Scientist: The target is a bacterial thioredoxin-like fold protein, with this sequence: MEIKVLGTGCPNCVTLEKRVQKAVKDSGIIANINKVEDIEKIMEYDVMSTPALVIDEKVLIKGRVPSVDEIKELLNSKVISFNRNA

The starting design, a 92-residue minibinder, is: PSPEELRRRVEGMLFETELEALREVARERLSPRDKRELERILRKIRRFFKEWFNELLDRRGRISEREIRKFRRVYRNFLKRVIRRFVRERRQ

Modelled complex:
């Protein structure tokens, strides 16, 4: 599972990254968490609001910082879909 | 150049790049309402890129000429993509 936090590194971006880290830890999943601060890469997702949360190339949140619980729900949705493809 | 001079330069660059994109829109047959909506979208995009640059400059203190050229290229390409999508959607 690939998780990307898009933004300039502003305080909201730092908060989002911390909440993602906690949600991943609490969920016990294996995920790569990356910050994306390159404007060219960010604009490939067609977002006009940051911070943005991208999971497996899908933009799920933009322009706000979701709670840890909301992020955990998003992670659960993606993990269930992946495991059922076997 | 000072951070203030760089901010003014980039703001002017963004405005000029938007004008270039709008000239391409002038070739498209869009209703006056659709033209106003597209112009509103482009202004939001320019504001986003301006705020992005200013925040980056505040954090780093300086930004190289290579990075500025990349920033303009990304902005120009994004404007073109948005305009093309907007026009396509209105023709369908």
């Amino acid at each position: 599972m690939e998780i990307k936090v898009l933004g300039t590194g502003c305080p909201n971006c730092v908060t989002l990254e911390k909440r993602v880290q906690k949600a991943v830890k609490d969920s016990g999943i294996i995920a790569n968490i990356n910050k994306v601060e390159d404007i060219e890469k960010i604009m490939e997702y067609d977002v006009m609001s940051t911070p943005a949360l991208v999971i497996d190339e899908k933009v799920l949140i933009k322009g706000r910082v979701p709670s840890v619980d909301e992020i955990k729900e998003l992670l659960n949705s993606k993990v269930i879909s992946f495991n059922r493809n076997a | 150049p000072s951070p203030e001079e760089l901010r003014r330069r980039v703001e002017g660059m963004l405005f000029e790049t938007e004008l270039e994109a709008l000239r391409e829109v002038a070739r498209e047959r869009l209703s006056p309402r659709d033209k106003r909506e597209l112009e509103r979208i482009l202004r939001k995009i320019r504001r986003f890129f301006k705020e992005w640059f200013n925040e980056l400059l505040d954090r780093r203190g300086r930004i190289s000429e290579r990075e500025i050229r990349k920033f303009r290229r990304v902005y120009r390409n994004f404007l073109k993509r948005v305009i093309r999508r907007f026009v396509r959607e209105r023709r369908q």

Where do they meet?

Colleague: At a target helix carrying I39, E40, I42 and M43, and at loops carrying T8 to C10, E37, D38 and D46 to T50. The binder presents its second and third helices. All structures and binding effects here come from computation, not experiment. Each mutation changes the binder, and the template is the best design so far.

Scientist: Take K44D and E55H in helix 2, with R81Q in helix 3. K44 grazes target M48, E55 hydrogen-bonds to T8 and touches C10, and R81 bonds to M43's backbone and pairs with D46. Is predicted binding gained or reduced?

Colleague: Reduced, greatly. D44 still grazes M48, H55 merely rests on T8, and Q81 scarcely reaches D46. The lost polar bonds probably matter.

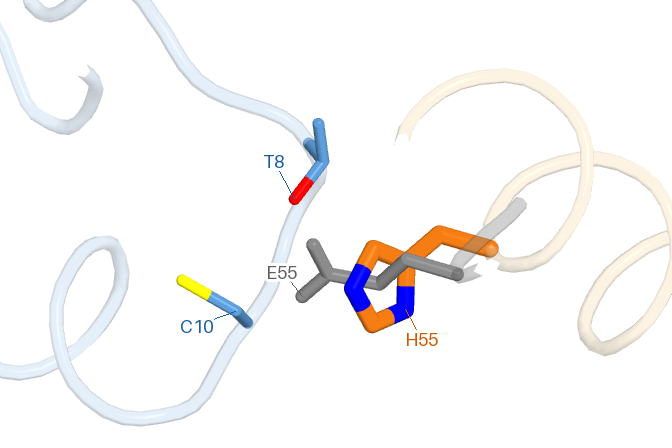
E55H beside target T8 and C10, with the old side chain gray, the new one orange and target residues blue. These views use one predicted model apiece and draw its polar contacts as dashes; the text counts only contacts that most of the models share.

Scientist: Now combine E55H with R59T in helix 2 and R73H in helix 3. R59 bonds to target T8's backbone and pairs with E37; R73 pairs with E40. How is the modelled bound state affected?

Colleague: It is destabilised. H55 keeps its T8 bond this time, but T59 and H73 lose steady contact. Binder K70 picks up E40, apparently too little to replace two arginines facing acidic residues.

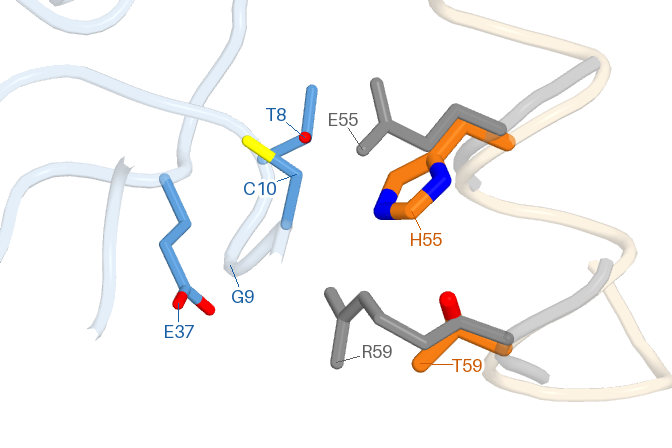
E55H and R59T near target T8, G9, C10 and E37.

Scientist: W52, in helix 2, lies against target G7, T8, I39, I42 and T50. In helix 3, R85 pairs with D46 and R90 has no lasting contact. Could W52Y, R85N and R90A cost the binder some grip?

Colleague: No, the predicted grip tightens, and this becomes the template. Y52 keeps T8 and I39 and hydrogen-bonds to the backbone of E37 and I39, while N85 and A90 make no steady contact. Tyrosine's hydroxyl plausibly helps, though the mutations aren't tested separately.

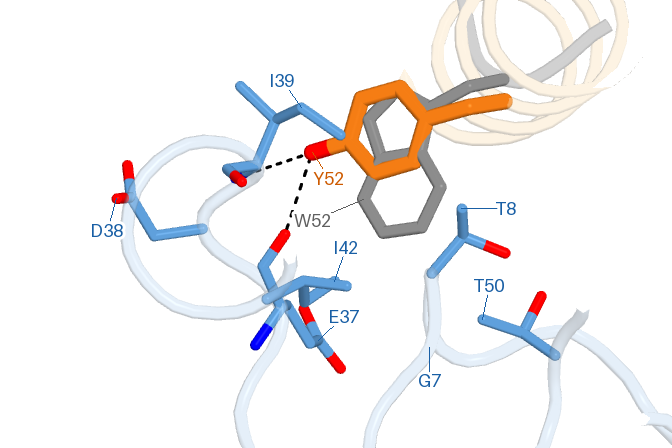
W52Y among target G7, T8, E37, I39, I42 and T50.

Scientist: F48, in helix 2, packs against target M43, M48, S49 and T50. F71, in helix 3, touches I39, and R81 holds M43 and D46. Is F48E, F71L and R81K an improvement?

Colleague: No, a large predicted regression, so the template stays. E48 bonds to S49 but loses M43 and T50, L71 only brushes I39, and K81 keeps just the salt bridge. A carboxylate likely suits those methionines poorly.

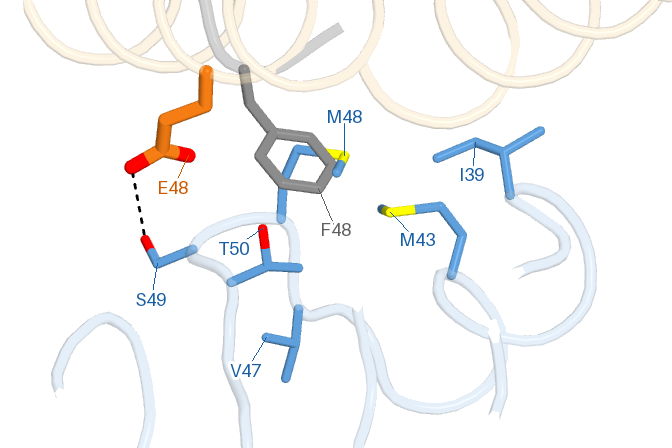
F48E near target M43, M48, S49 and T50.

Scientist: Consider F48W and F49Y. F48 covers that methionine patch, and its neighbour F49 touches target I39 and M43. Is predicted binding increased, decreased or unchanged?

Colleague: Sharply decreased. Both rings keep their partners and W48 adds I39, so the contacts don't explain it. The extra bulk or polarity may fit badly.

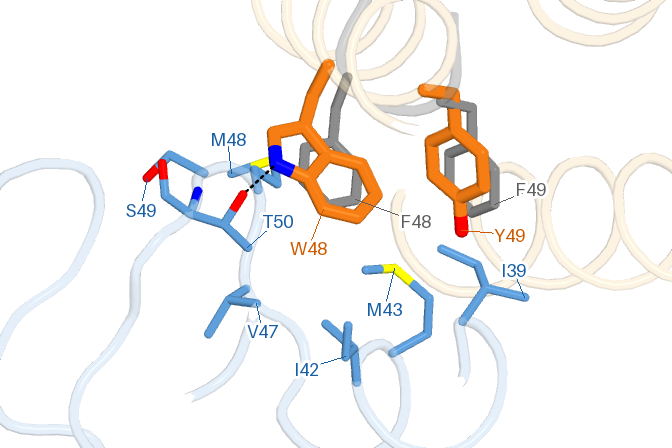
F48W and F49Y facing target I39, M43, M48, S49 and T50.

Scientist: What about F48I, R59F and V74F? F48 sits on the methionines, R59 holds target T8 and E37, and V74, in helix 3, touches I39, E40 and M43. Do we gain or lose binding?

Colleague: The prediction is a heavy loss, with no reliable bound arrangement. Removing a ring and a charge while enlarging a small side chain offers several possible causes.

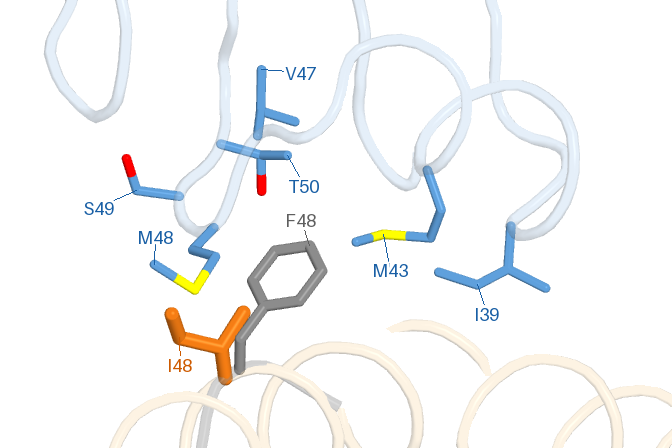
F48I, laid onto the earlier design's pose, near target M43, M48, S49 and T50.

Scientist: Y52 bonds to the target backbone, R59 holds T8 and E37, and R73 pairs with E40. What do Y52W, R59A and R73S do to the bound state?

Colleague: They strongly destabilise it in the model. W52 regains G7 and I42 without the backbone bonds, A59 and S73 disengage, and binder F48 loses S49 and T50. Broader packing seemingly cannot replace those polar links.

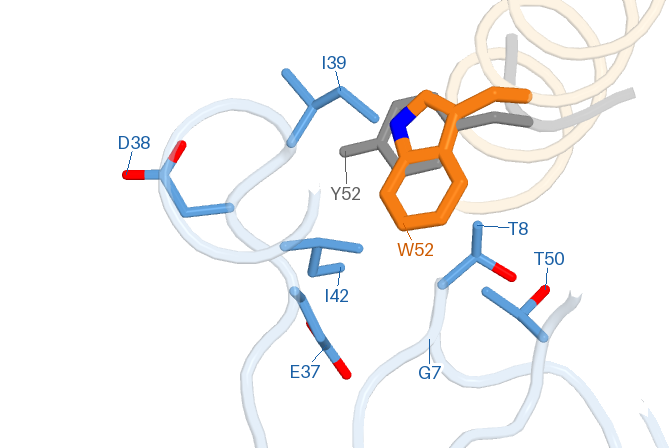
Y52W among target G7, T8, E37, I39 and I42.

Scientist: In helix 2, I45 touches target M48, F48 spans M43 and M48 to T50, and E55 bonds to T8. Might I45F, F48Y and E55Q loosen the grip?

Colleague: Yes, the computed grip loosens greatly. F45 keeps M48 and Y48 adds a bond to T50, but Q55 loses its T8 bond. Binder R73 also loses E40, and V74 loses M43, suggesting that larger side chains shift the fit.

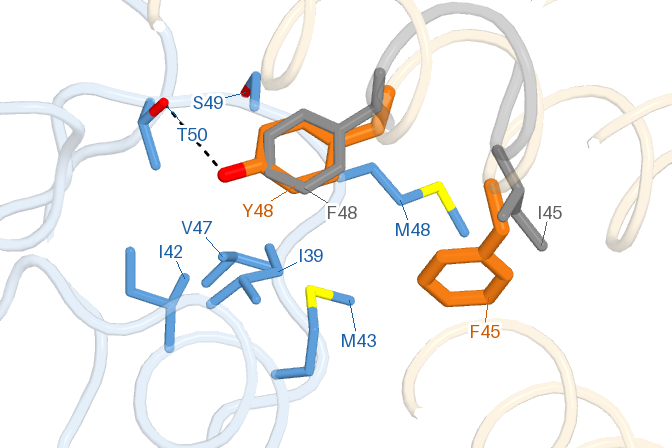
F48Y and I45F near target M43, M48, S49 and T50.

Scientist: I45 rests on target M48, while R59 touches T8 and G9 and pairs with E37. Does the I45A and R59K mutant improve binding?

Colleague: Yes, a predicted improvement, and both carry forward. A45 hardly meets M48, while K59 keeps the T8 backbone bond and E37 salt bridge. Lysine preserves the charge, but the contacts don't explain the gain.

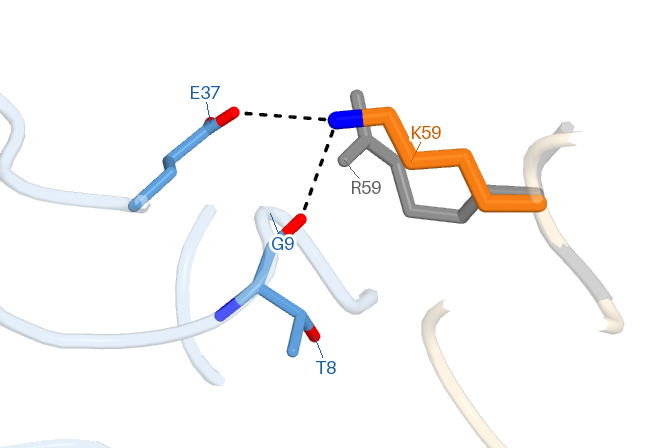
R59K beside target T8, G9 and E37.

Scientist: F49 and V74 both touch target I39 and M43, and F78, in helix 3, covers M43, D46 and M48. How would you classify binding with F49E, V74I and F78Y?

Colleague: Greatly decreased, by prediction. E49 loses I39, I74 loses M43, Y78 loses D46, and binder K70 parts from D38. An acid against the hydrophobic patch is a likely contributor.

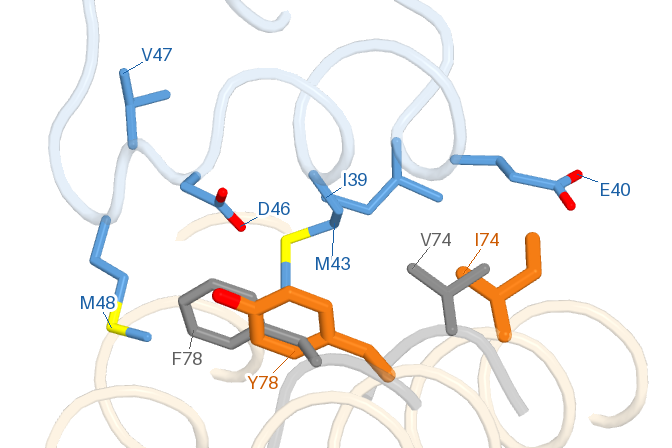
F78Y and V74I near target I39, E40, M43, D46 and M48.

Scientist: A45 skims target M48, F48 covers the methionines, and K70, in helix 3, pairs with D38. Is binding gained or reduced with A45Y, F48H and K70N?

Colleague: Much reduced in the prediction, which finds no dependable placement. Crowding, a more polar ring or the missing charge could each contribute.

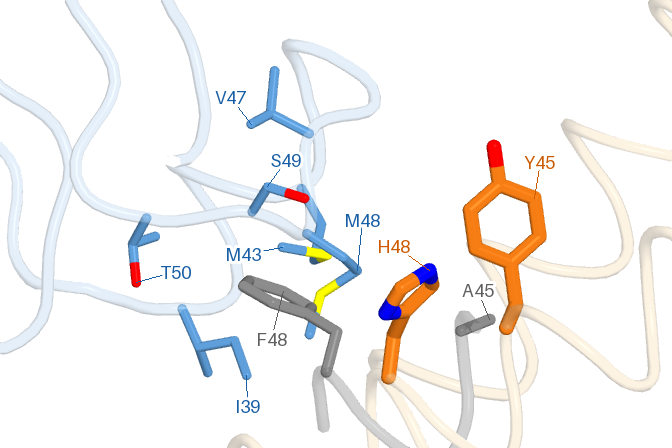
F48H and A45Y near target M43, M48, S49 and T50.

Scientist: How does the bound state respond to A45F, K59S and F78N? A45 just reaches target M48, K59 holds T8 and E37, and F78 covers M43, D46 and M48.

Colleague: It is predicted to be far less stable, and its geometry is uncertain. Short polar side chains presumably replace neither lysine's reach nor phenylalanine's surface.

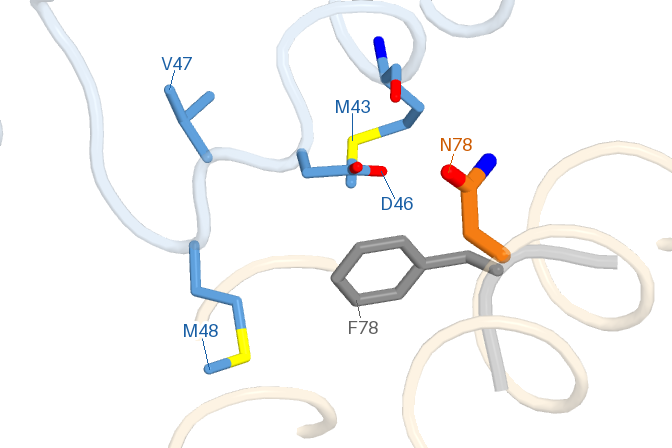
F78N, laid onto the earlier design's pose, near target M43, D46 and M48.

Scientist: Along helix 3, R73 now only brushes target E40, F78 covers the methionines and D46, and R81 holds M43 and D46. Could R73K, F78L and R81L cost some grip?

Colleague: Yes, the modelled grip weakens considerably. K73 and L81 have no steady partners, and L78 keeps only the methionines. Leaving the acidic D46 unpaired probably hurts.

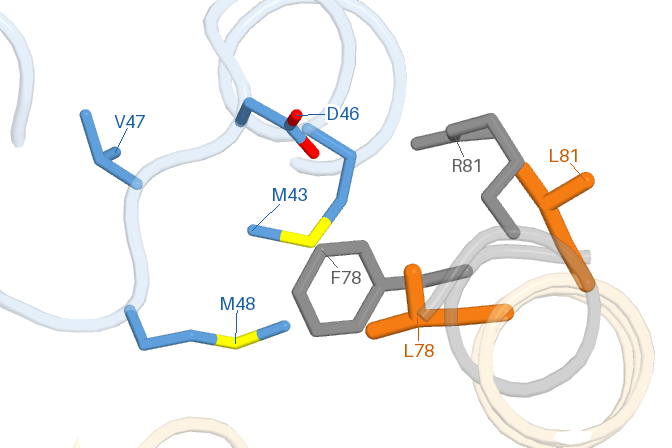
F78L and R81L facing target M43, D46 and M48.

Scientist: K44 now rests on target M48, F48 spans M43 and M48 to T50, and K59 holds T8 and E37. Are K44E, F48H and K59E an improvement?

Colleague: No, a major predicted setback. E44 withdraws slightly, and H48 bonds to M48's backbone but loses T50. E59 bonds to the backbone of G9 and C10 instead of holding T8 and E37. Adding negative charge near an acidic site may outweigh the new bonds.

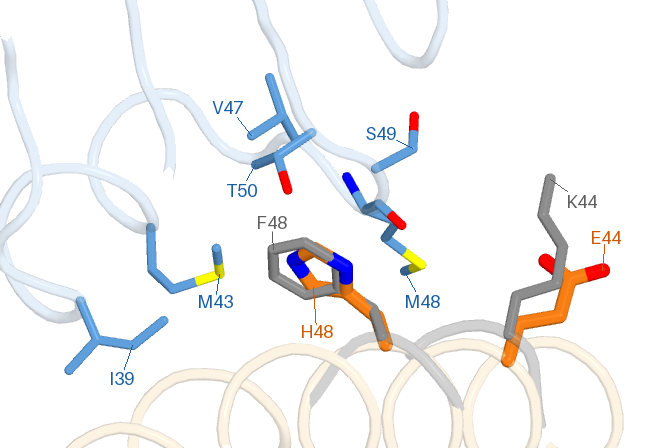
F48H and K44E near target M43, M48, S49 and T50.

Scientist: Take K44E with F49L and F78H. K44 touches target M48, F49 touches I39 and M43, and F78 covers M43, D46 and M48. Does expected binding rise, fall or hold?

Colleague: It falls. E44 and L49 keep their partners, but H78 retains only M43, and binder Y52 loses its bond to I39. Thinner coverage of the methionines may be responsible.

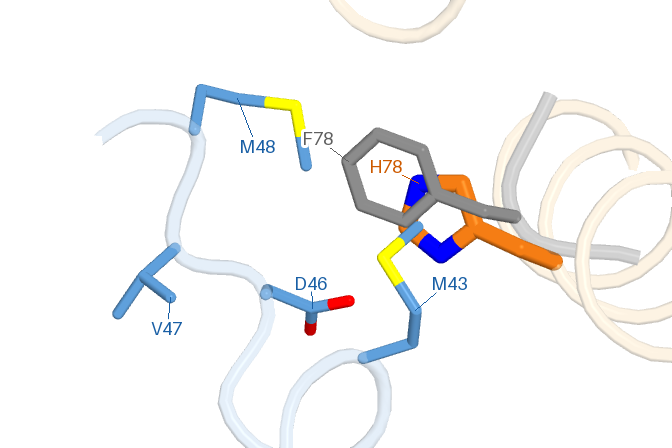
F78H beside target M43, D46 and M48.

Scientist: F48 and F49 together cover target I39, M43 and M48, and E55 bonds to T8. Do F48E, F49N and E55S gain or lose binding?

Colleague: They lose a great deal in the model, leaving no trustworthy complex. Making both aromatic positions polar likely dismantles the hydrophobic centre.

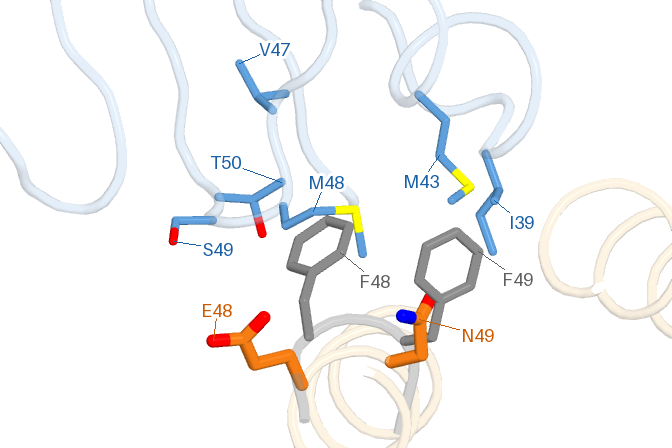
F48E and F49N near target I39, M43, M48, S49 and T50.

Scientist: E28, in a binder loop, has no stable target contact, K44 touches target M48, and F71 touches I39. How would you describe the bound state with E28Q, K44R and F71L?

Colleague: Stabilised, according to the prediction, making this the template. R44 and L71 keep the same partners and Q28 has none, so contacts leave the gain unexplained. One fewer negative charge might suit this acidic site.

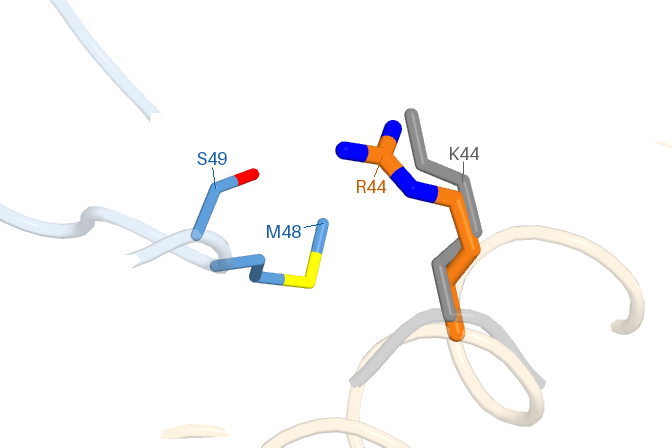
K44R beside target M48 and S49.

Scientist: R44 touches target M48, Y52 bonds to the backbone of E37 and I39, and K70 pairs with D38. Could R44K, Y52H and K70L weaken the grip?

Colleague: Yes, the predicted grip slackens badly. K44 keeps M48, but H52 loses both backbone bonds and L70 only grazes E40. Binder K59 and R73 lose their salt bridges too. Histidine probably cannot reach where tyrosine's hydroxyl does.

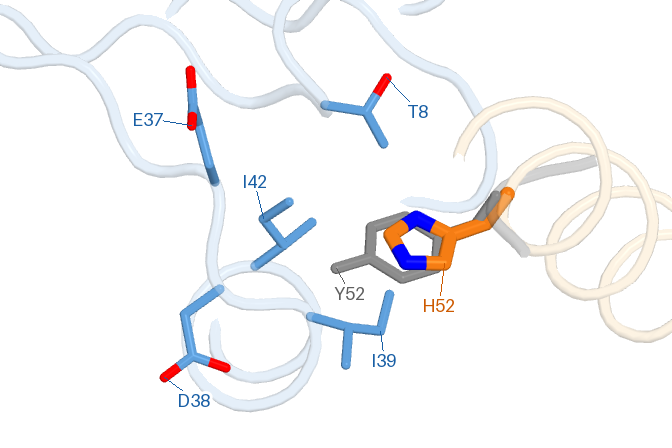
Y52H near target T8, E37, D38 and I39.

Scientist: Which design is best overall?

Colleague: The one carrying E28Q, K44R, I45A, W52Y, R59K, F71L, R85N and R90A. It is predicted to bind far better than the start, with a confidently modelled interface: PSPEELRRRVEGMLFETELEALREVARQRLSPRDKRELERILRRARRFFKEYFNELLDKRGRISEREIRKLRRVYRNFLKRVIRNFVREARQ

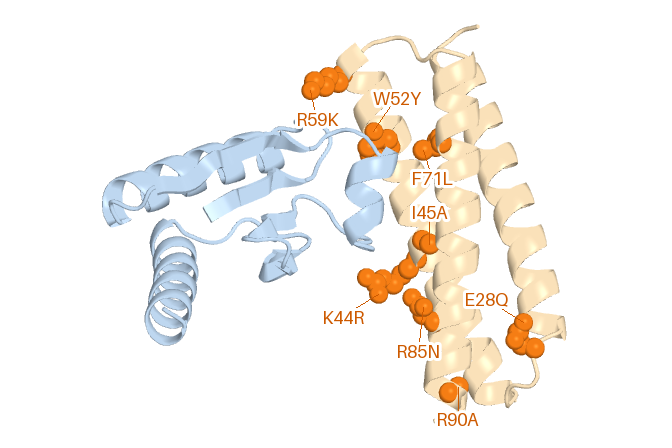
The final complex, with the target pale blue, the binder pale orange and side chains that differ from the start as orange spheres.

Scientist: So what does this target want from a binder?

Colleague: The predictions favor a hydrophobic centre with polar anchors around it. Binder F48, F49 and F78, helped by L71 and V74, cover target I39, M43 and M48, with arginine at 44 and a small residue at 45 alongside. Tyrosine at 52 bonds to the target backbone, and E55 to T8. Binder K59, K70, R73 and R81 meet target E37, D38, E40 and D46, respectively.

They disfavor polar or larger replacements for the central phenylalanines, bulky rings at 45, and stripping away the positive rim. Since the mutations come in groups, these preferences are inferences, and an added contact does not guarantee better predicted binding.